# Substitutions in an antibody Fv against a Hirschia DUF1203 domain-containing protein

The site on this DUF1203 domain-containing protein from Hirschia poses a problem of mixed chemistry. Across its strands and loops, valine, proline and methionine lie among amides, histidines and an aspartate, so a binder must cover nonpolar surface while satisfying the polar groups beside it. All structures here are computed, and each change in binding is a model's estimate of interface quality rather than a measurement.

Target sequence: MSFQFHALSPEPFKHLFSLSDEDLMAHKAVRRKATSYPGAPCRVSLEDAVQGEEVILVQHAHLPVNSPYASSHAIYVRQGVEQAKPDIGEVPQLMRGRLMSVRAFSVNHMMVNADVVVGTELEKSIAQMFSIPQVDYLHMHYAKPGCFAASVTRV

Starting Fv: VH: EVKLVESGGGLVKPGGSLKLSCAASGFTFSLYSMSWIRQTPEKRLEWVATIAAYLGRTYYPDSVKGRFTISKDNARNTLYLQMSSLRSGDTALYYCTRLGYIPSNSLVWGQGTTVTVSS VL: DVLMTQTPLSLPVSLGDQASISCRSSQSLVDHFDNIYLEWYLQKPGQSPKLLIYKVSDRASGVPDRFSGSGSGTDFTLKISRVEAEDLGVYYCFQSVTFPFTFGSGTKLEIK

Predicted structure:
């Protein structure tokens, strides 16, 4: 069984970088500087911002469905980056150094399994999750802050 | 009130093509996965296609994979089923359905549109 | 694929009788949180199927309490304590938790 990670498109976020700090507040966003590397993982490039880089922290509805699990969380996005296109079977490198929450969903958008693993164990965890017939897709969250990282589909 | 209205059925020769439509109202269409289910002349119910909300992934049984394409137009609140290479075994009443989740994980059905594949 | 085996295929009854319909799945319909995704639908003559029972035993809105569902794992039963004329039609069990979604073959409840 193989899998593919999916980064977010940059398009919904492009306009935020031209806004004033006051206008960002109206969009539930804030401008921040990455104070460390790694430390500000972008959901578009699936790479950490470099130290000193300006990023946007913005509320994102990462599961916009009719389900009790419909949810939003704050995410980092970098300016001017292209959407990452991970290969089949590729785990993004930025996740390998982090504790990851793996959340498995049915086609009806109900959570049917979950686990927390060190990022170096993600390939094994993903294979185990996709061995379950009811599992349609996975969401990865960064376990410590709880925020959405990426989606994963079986291939 | 949830309402699903199918159209586009008719008589088609084997090998032909047909596109079914389903107009949806009474719910936020973009939030729901949708399916086509057909009822054969023998009264068997067969799942035909699903398109998931959110990621938009599509799913088909082997019997129609490669011949049928499900699609969703969220702006028009319309579900489609493009059928090609039709066979006599595709003769059925085709229902548009909306998928729910637990505790309301149930199908909401339209009235159906008839497809007859006959020479 | 999950095979849904439904018996009997035809169930002739007199009004007021009890009726019992069996459905067996070829694999468990239970998820890792112990939820069971088994539904029953009734298709009355000339109508679309309508939800009768969900989650094995929960009655849909407006469904009379003479309908009851039971079962676990792979074996499920729909019972009607006193059949009425409005109950006549074809009953289907259904699972939608794994592809391909599958129905039982149907049980026609009819007057003998």
């Amino acid at each position: 069984m193989s899998f593919q990670f999916h980064a977010l498109s940059p398009e919904p976020f492009k306009h935020l970088f031209s806004l004033s700090d006051e206008d960002l507040m109206a969009h539930k966003a804030v401008r921040r500087k990455a104070t460390s590397y790694p430390g500000a993982p972008c959901r578009v490039s699936l790479e950490d911002a470099v130290q000193g880089e300006e990023v946007i922290l913005v509320q994102h509805a990462h599961l916009p469905v009719n389900s009790p699990y419909a949810s939003s969380h704050a995410i980092y996005v970098r300016q001017g980056v292209e959407q990452a296109k991970p290969d089949i079977g590729e785990v993004p490198q930025l996740m390998r150094g982090r504790l990851m929450s793996v959340r498995a969903f049915s086609v009806n958008h109900m959570m049917v399994n979950a686990d927390v693993v060190v990022g170096t164990e993600l390939e094994k965890s993903i294979a185990q999750m996709f061995s379950i017939p009811q599992v349609d897709y996975l969401h990865m969250h960064y376990a410590k802050p709880g925020c959405f990282a990426a989606s994963v589909t079986r291939v | 009130e949830v309402k699903l209205v199918e159209s586009g059925g008719g008589l088609v020769k084997p090998g032909g093509s047909l596109k079914l439509s389903c107009a949806a109202s009474g719910f936020t269409f973009s939030l729901y996965s949708m399916s086509w289910i057909r009822q054969t002349p023998e009264k068997r119910l067969e799942w035909v296609a699903t398109i998931a909300a959110y990621l938009g992934r599509t799913y088909y049984p082997d019997s129609v994979k490669g011949r049928f394409t499900i699609s969703k137009d969220n702006a028009r609140n319309t579900l489609y089923l493009q059928m090609s290479s039709l066979r006599s075994g595709d003769t059925a009443l085709y229902y548009c359905t909306r998928l729910g989740y637990i505790p309301s994980n149930s199908l909401v059905w339209g009235q159906g549109t008839t497809v007859t594949v006959s020479s | 694929d999950v095979l849904m085996t439904q018996t009997p295929l035809s169930l002739p009854v007199s009004l007021g009788d009890q009726a019992s319909i069996s459905c067996r799945s070829s694999q468990s319909l239970v998820d890792h949180f112990d939820n069971i995704y088994l539904e029953w639908y009734l298709q009355k003559p000339g109508q679309s199927p309508k939800l009768l029972i969900y989650k094995v035993s929960d009655r849909a809105s407006g469904v009379p309490d003479r309908f009851s569902g039971s079962g676990s794992g792979t074996d499920f039963t729909l019972k009607i304590s006193r059949v009425e004329a409005e109950d006549l039609g074809v009953y289907y069990c259904f699972q939608s938790v794994t592809f391909p979604f599958t129905f039982g073959s149907g049980t026609k409840l009819e007057i003998k």

Numbering is sequential along each chain. H: and L: mark the binder's heavy and light chains; unprefixed residues are the target's.

## Step 1: H:L31→I

H:L31→I pushes predicted binding downward. In CDR-H1, the leucine lies against V65 and N66, with a main-chain hydrogen bond to N66. The variant cannot be placed reliably, which leaves the cause open, and the starting design stays.

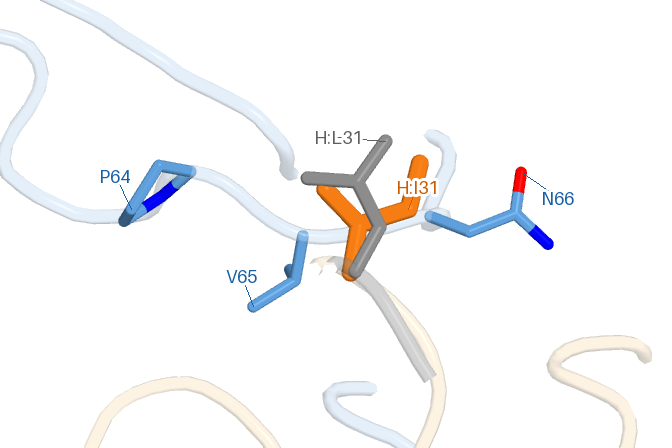
H:L31→I near P64, V65 and N66, with the old side chain gray, the new one orange and target residues blue. In every panel, a dashed line is a polar contact in that particular model; the description keeps to bonds found in a majority of the models.

## Step 2: H:L31→T and L:V97→L

With H:L31→T and L:V97→L, the binder ends up binding better in the model. Threonine preserves the leucine's contacts, while L:L97 in CDR-L3 only grazes Q134, where valine packed. H:R57 trades its hydrogen bond to the R154 backbone for a salt bridge with D136, and L:T98 loses its bond to the P133 backbone. The new charge pair may contribute, but neither substitution is isolated. Both are carried forward.

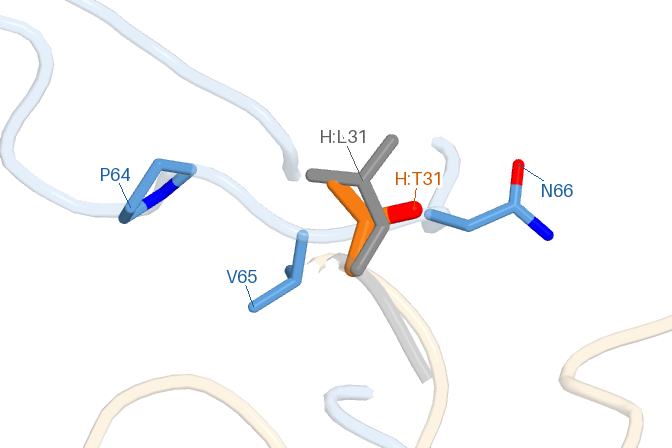
H:L31→T beside P64, V65 and N66.

## Step 3: H:T31→L, H:N105→S and L:F33→S

The variant H:T31→L, H:N105→S, L:F33→S gives a predicted affinity loss. Beforehand, H:T31 meets V65 and N66, H:N105 in CDR-H3 hydrogen-bonds to N108, and L:F33 in CDR-L1 covers M111, V112 and N113. Serine may be too short to reach N108, but no dependable structure confirms this. The set is dropped.

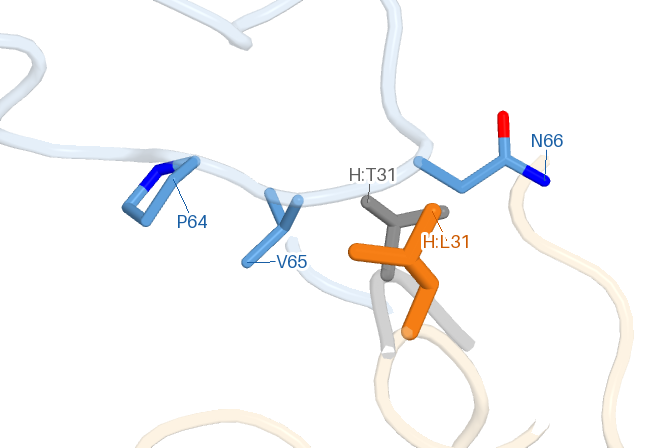
H:T31→L with P64, V65 and N66.

## Step 4: L:Y37→Q

L:Y37→Q appears to impair modelled binding. This CDR-L1 tyrosine merely brushes V112, and the variant's placement is uncertain, so contacts do not explain the loss. The ring, which may support neighbouring loops, is retained.

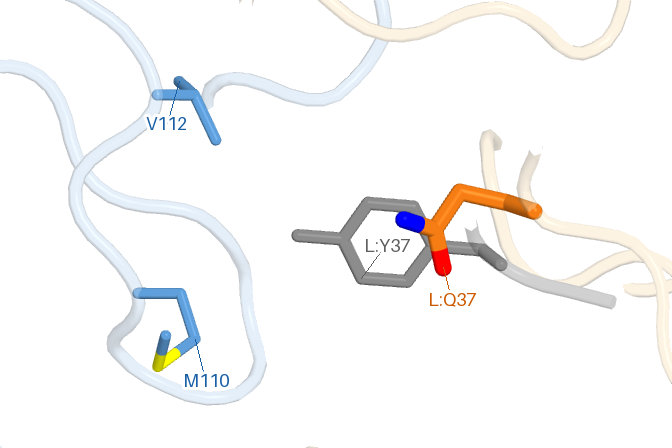
L:Y37→Q near M110 and V112.

## Step 5: H:L99→F, H:Y101→R and L:F33→W

The binder with H:L99→F, H:Y101→R and L:F33→W is expected to bind far less avidly than the best design so far. In CDR-H3, H:L99 rests on N108 and H:Y101 spans N66, S67, P68 and M110; L:F33 covers M111 to N113. No credible complex emerges. Larger rings may crowd the interface, and arginine may suit the proline and methionine poorly. None is kept.

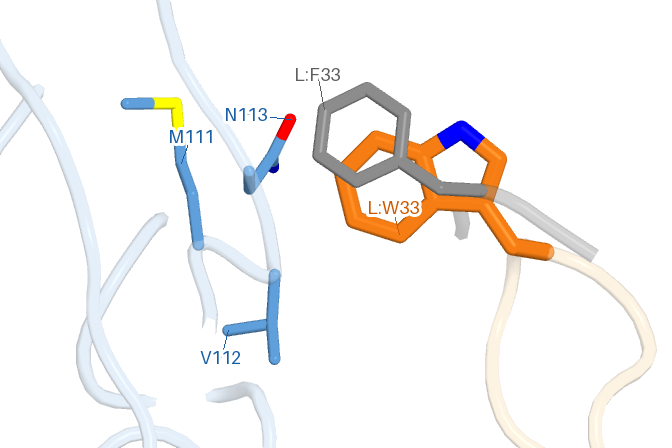
L:F33→W beside M111, V112 and N113.

## Step 6: H:Y54→H

H:Y54→H moves predicted binding upward. In CDR-H2, tyrosine contacts L63, P64, V65, Y137 and H139, and hydrogen-bonds to H139 and the H62 backbone. Histidine gives up H62, P64 and V65 but keeps the rest. A smaller ring that can still hydrogen-bond plausibly fits here more comfortably. It is carried forward.

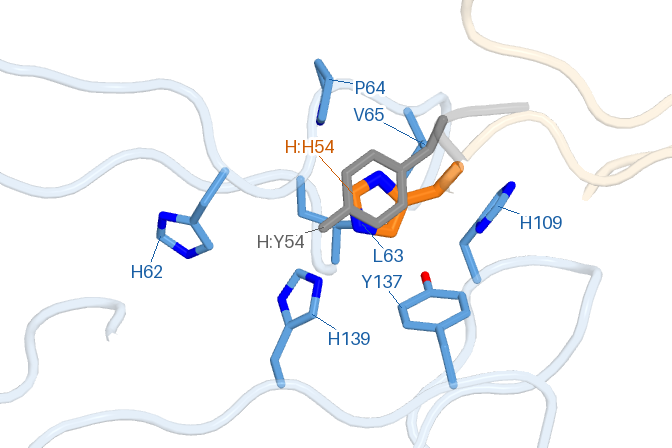
H:Y54→H among H62, L63, P64, V65, H109, Y137 and H139.

## Step 7: H:A53→G, H:H54→V and L:F33→L

As for H:A53→G, H:H54→V and L:F33→L, the binder is predicted to bind much worse, and its position is unresolved. Glycine removes the methyl group that met H109, valine cannot reproduce the hydrogen bond to H139, and leucine replaces the ring over M111 to N113. Any of these could matter, and all are discarded.

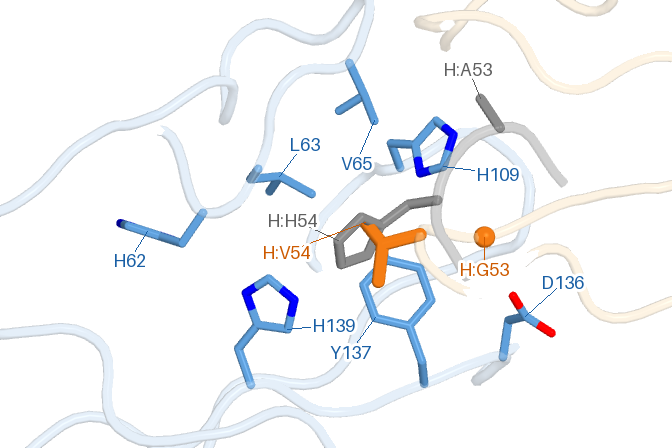
H:H54→V and H:A53→G with H62, L63, V65, H109, D136, Y137 and H139.

## Step 8: H:Y32→R and H:L55→F

The variant H:Y32→R, H:L55→F shows a large loss of predicted affinity. H:Y32 packs and hydrogen-bonds with N66, while H:L55 sits against Y137 and S151. Phenylalanine may be too bulky for that strand surface, or arginine ill-suited beside N66; without a trustworthy structure, both remain conjectures. Neither is kept.

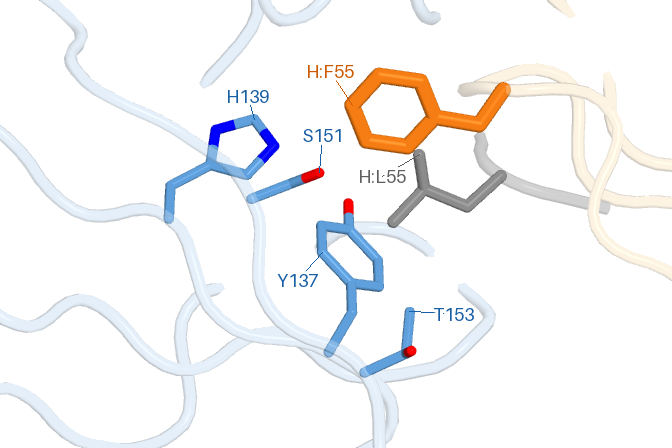
H:L55→F near Y137, H139, S151 and T153.

## Step 9: H:Y32→V and H:G100→S

H:Y32→V with H:G100→S appears to leave computed binding about the same. Valine loses the hydrogen bond to N66 and scarcely reaches it, while serine, like glycine, only skims N108. That bond seems dispensable, unless serine compensates. The best design so far stands.

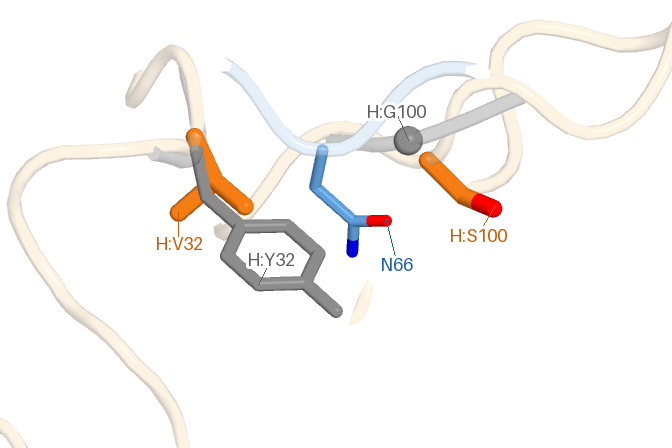
H:Y32→V and H:G100→S, shown with N66.

## Step 10: H:S33→D

The binder with H:S33→D is predicted to bind about as avidly as the best design so far. Serine hydrogen-bonds to H109 and the V107 backbone; aspartate keeps only the H109 bond and also packs against that ring. L:Y37 gains contact with N108, while H:T31 loses packing with N66 and H:L55 with Y137. These exchanges seem to cancel, and serine stays.

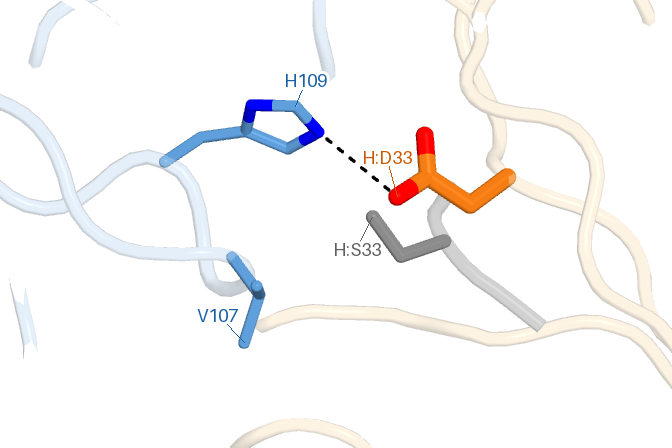
H:S33→D beside V107 and H109.

## Step 11: H:Y32→E and H:S33→L

Together, H:Y32→E and H:S33→L push predicted binding down. Glutamate preserves the tyrosine's contacts with N66, but leucine exchanges the serine's hydrogen bonds for packing on V107. L:D31 gains contact with Q134, and the salt bridge from H:R57 to D136 disappears. Leaving H109 without its polar partner is a plausible cost, though not an isolated one. The pair is dropped.

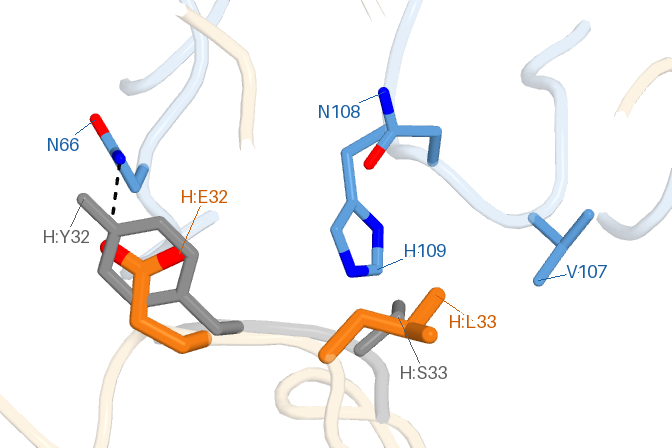
H:S33→L and H:Y32→E with N66, V107, N108 and H109.

## Step 12: H:S33→D, L:H32→N and L:T98→L

With H:S33→D, L:H32→N and L:T98→L, modelled binding ends up better. Aspartate again engages H109. L:N32 lightly touches I132 and Q134 as well as V112, and L:L98 settles on P133, which threonine hardly reached. The backbones of L:V30 and L:S96 gain hydrogen bonds to Q134 and N108, respectively, and L:Y37 meets N108. H:T31 loses packing with N66, and L:F33 with N113.

Since aspartate alone is neutral, the light-chain changes probably contribute, perhaps through leucine's nonpolar match to proline. All three are carried forward.

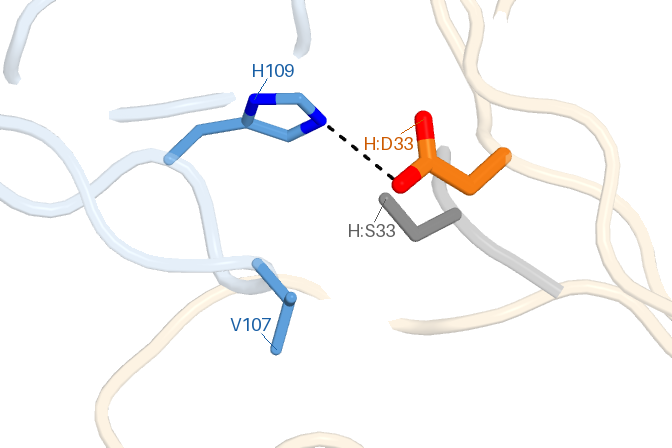
H:S33→D near V107 and H109.

## Step 13: H:T31→I

The variant H:T31→I gives roughly unchanged predicted affinity. Isoleucine keeps the packing with P64 and V65 and the main-chain bond to N66, and adds packing with N66. Given step 1, its effect seems to depend on the surrounding design. Threonine stays.

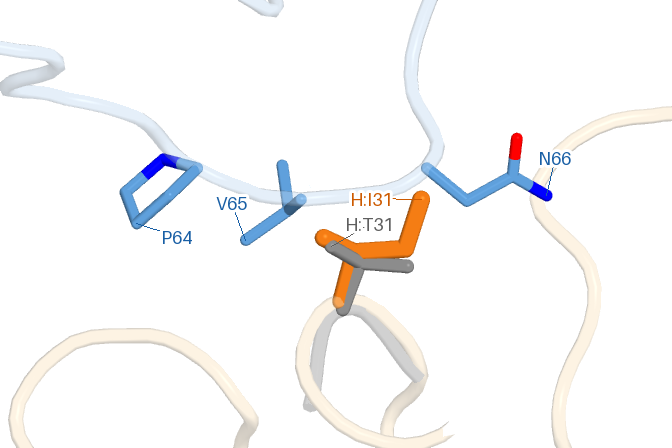
H:T31→I against P64, V65 and N66.

## Step 14: L:F33→N

L:F33→N appears to improve computed binding. Phenylalanine lies on M111 and V112, whereas asparagine hydrogen-bonds to the M111 backbone, and the L:N32 main chain gains a bond to Q134. An amide of this length may suit the exposed backbone better than a ring does. It is carried forward.

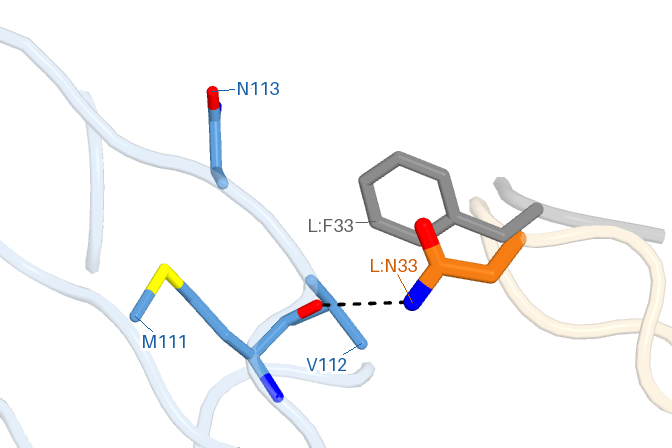
L:F33→N beside M111, V112 and N113.

## Step 15: H:R57→Y

The binder with H:R57→Y should, by prediction, bind far less avidly than the best design so far. This CDR-H2 arginine now rests on T153, and the variant has no convincing bound arrangement. Losing a flexible, positive side chain near D136 may be responsible, although the earlier salt bridge is already absent. Arginine is retained.

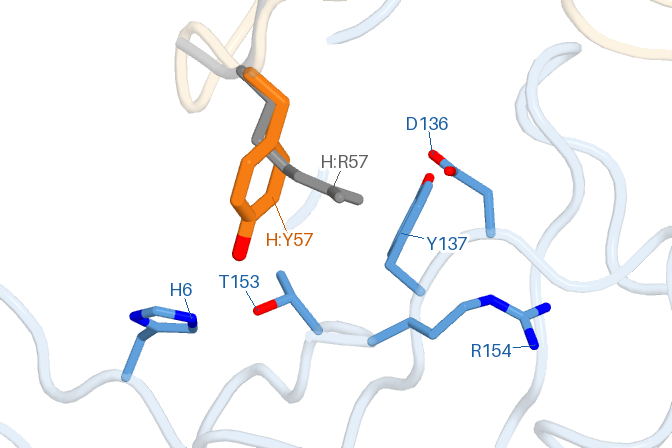
H:R57→Y, laid onto the earlier design's pose, with H6, D136, Y137, T153 and R154.

## Step 16: H:T31→I and H:A52→S

H:T31→I with H:A52→S pushes predicted binding upward. Isoleucine again adds packing with N66, and serine in CDR-H2 just reaches H109, where alanine has no steady contact. H:L55 shifts from S151 to H6, and H:H54 leaves L63. Isoleucine's neutrality in step 13 hints at a role for serine, but the light chain has since changed, so the credit is uncertain. Both are carried forward.

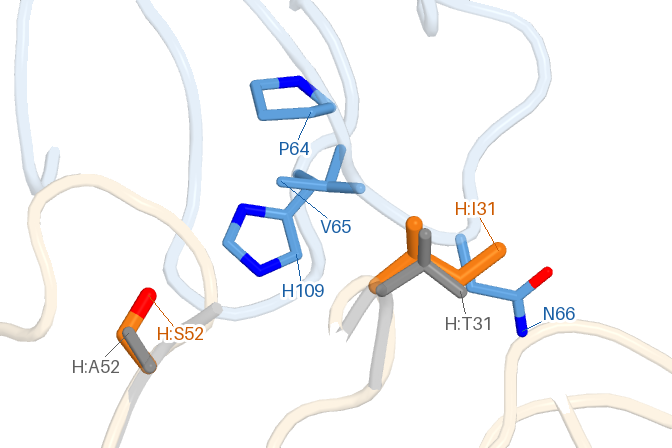
H:T31→I and H:A52→S with P64, V65, N66 and H109.

## Step 17: L:D31→Q

As for L:D31→Q, the binder is expected to bind about as well as before. Glutamine packs against V112 and Q134, which aspartate only brushes, and L:L98 also reaches Q134. However, the hydrogen bonds from L:N32 to Q134 and from L:N33 to M111 are lost, possibly offsetting the added packing. Aspartate stays.

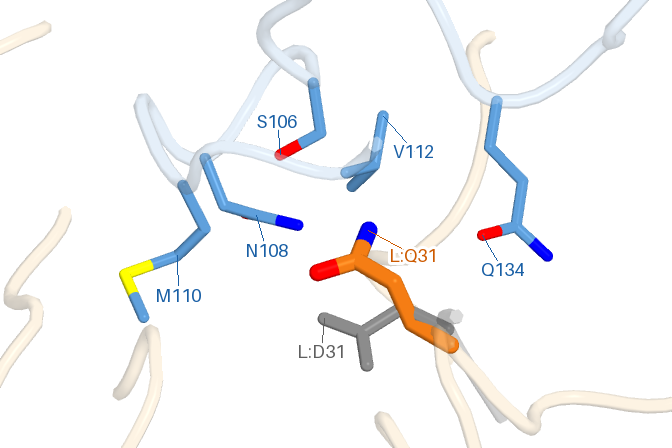
L:D31→Q among S106, N108, M110, V112 and Q134.

## Final design

The design from step 16 is the best overall, with a confidently modelled interface and far better predicted binding than the start. It carries H:L31→I, H:S33→D, H:A52→S, H:Y54→H, L:H32→N, L:F33→N, L:V97→L and L:T98→L.

Final Fv: VH: EVKLVESGGGLVKPGGSLKLSCAASGFTFSIYDMSWIRQTPEKRLEWVATISAHLGRTYYPDSVKGRFTISKDNARNTLYLQMSSLRSGDTALYYCTRLGYIPSNSLVWGQGTTVTVSS VL: DVLMTQTPLSLPVSLGDQASISCRSSQSLVDNNDNIYLEWYLQKPGQSPKLLIYKVSDRASGVPDRFSGSGSGTDFTLKISRVEAEDLGVYYCFQSLLFPFTFGSGTKLEIK

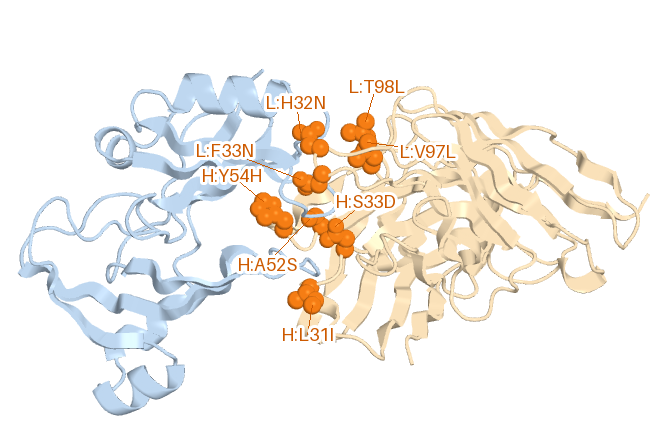
The whole final complex, with the target pale blue, the binder pale orange and side chains that differ from the start as orange spheres.

## What the target asks of a binder

The predictions favor compact polar groups facing the target's histidines and exposed backbone. The clearest cases are H:H54 at H139 and L:N33 at M111, each an improvement on its own. H109 accepts serine or aspartate at H:33, N108 pairs with H:N105, and D136 with H:Y59. L:N32 bonds to the V112 backbone and, through its main chain, to Q134.

Nonpolar contacts complete the modelled interface: H:I31 on P64 and V65, H:L55 on H6, H:Y101 on M110, L:L98 on P133, and L:F99 and L:F101 on V107.

The predictions argue against H:R57→Y and L:Y37→Q, although both original residues have modest contacts. With less certainty, since these changes come in groups, they disfavor aliphatic residues at H:33 and H:54 and larger rings at H:55, H:99 and L:33. Extra packing alone does not reliably raise predicted binding, particularly when hydrogen bonds are given up for it.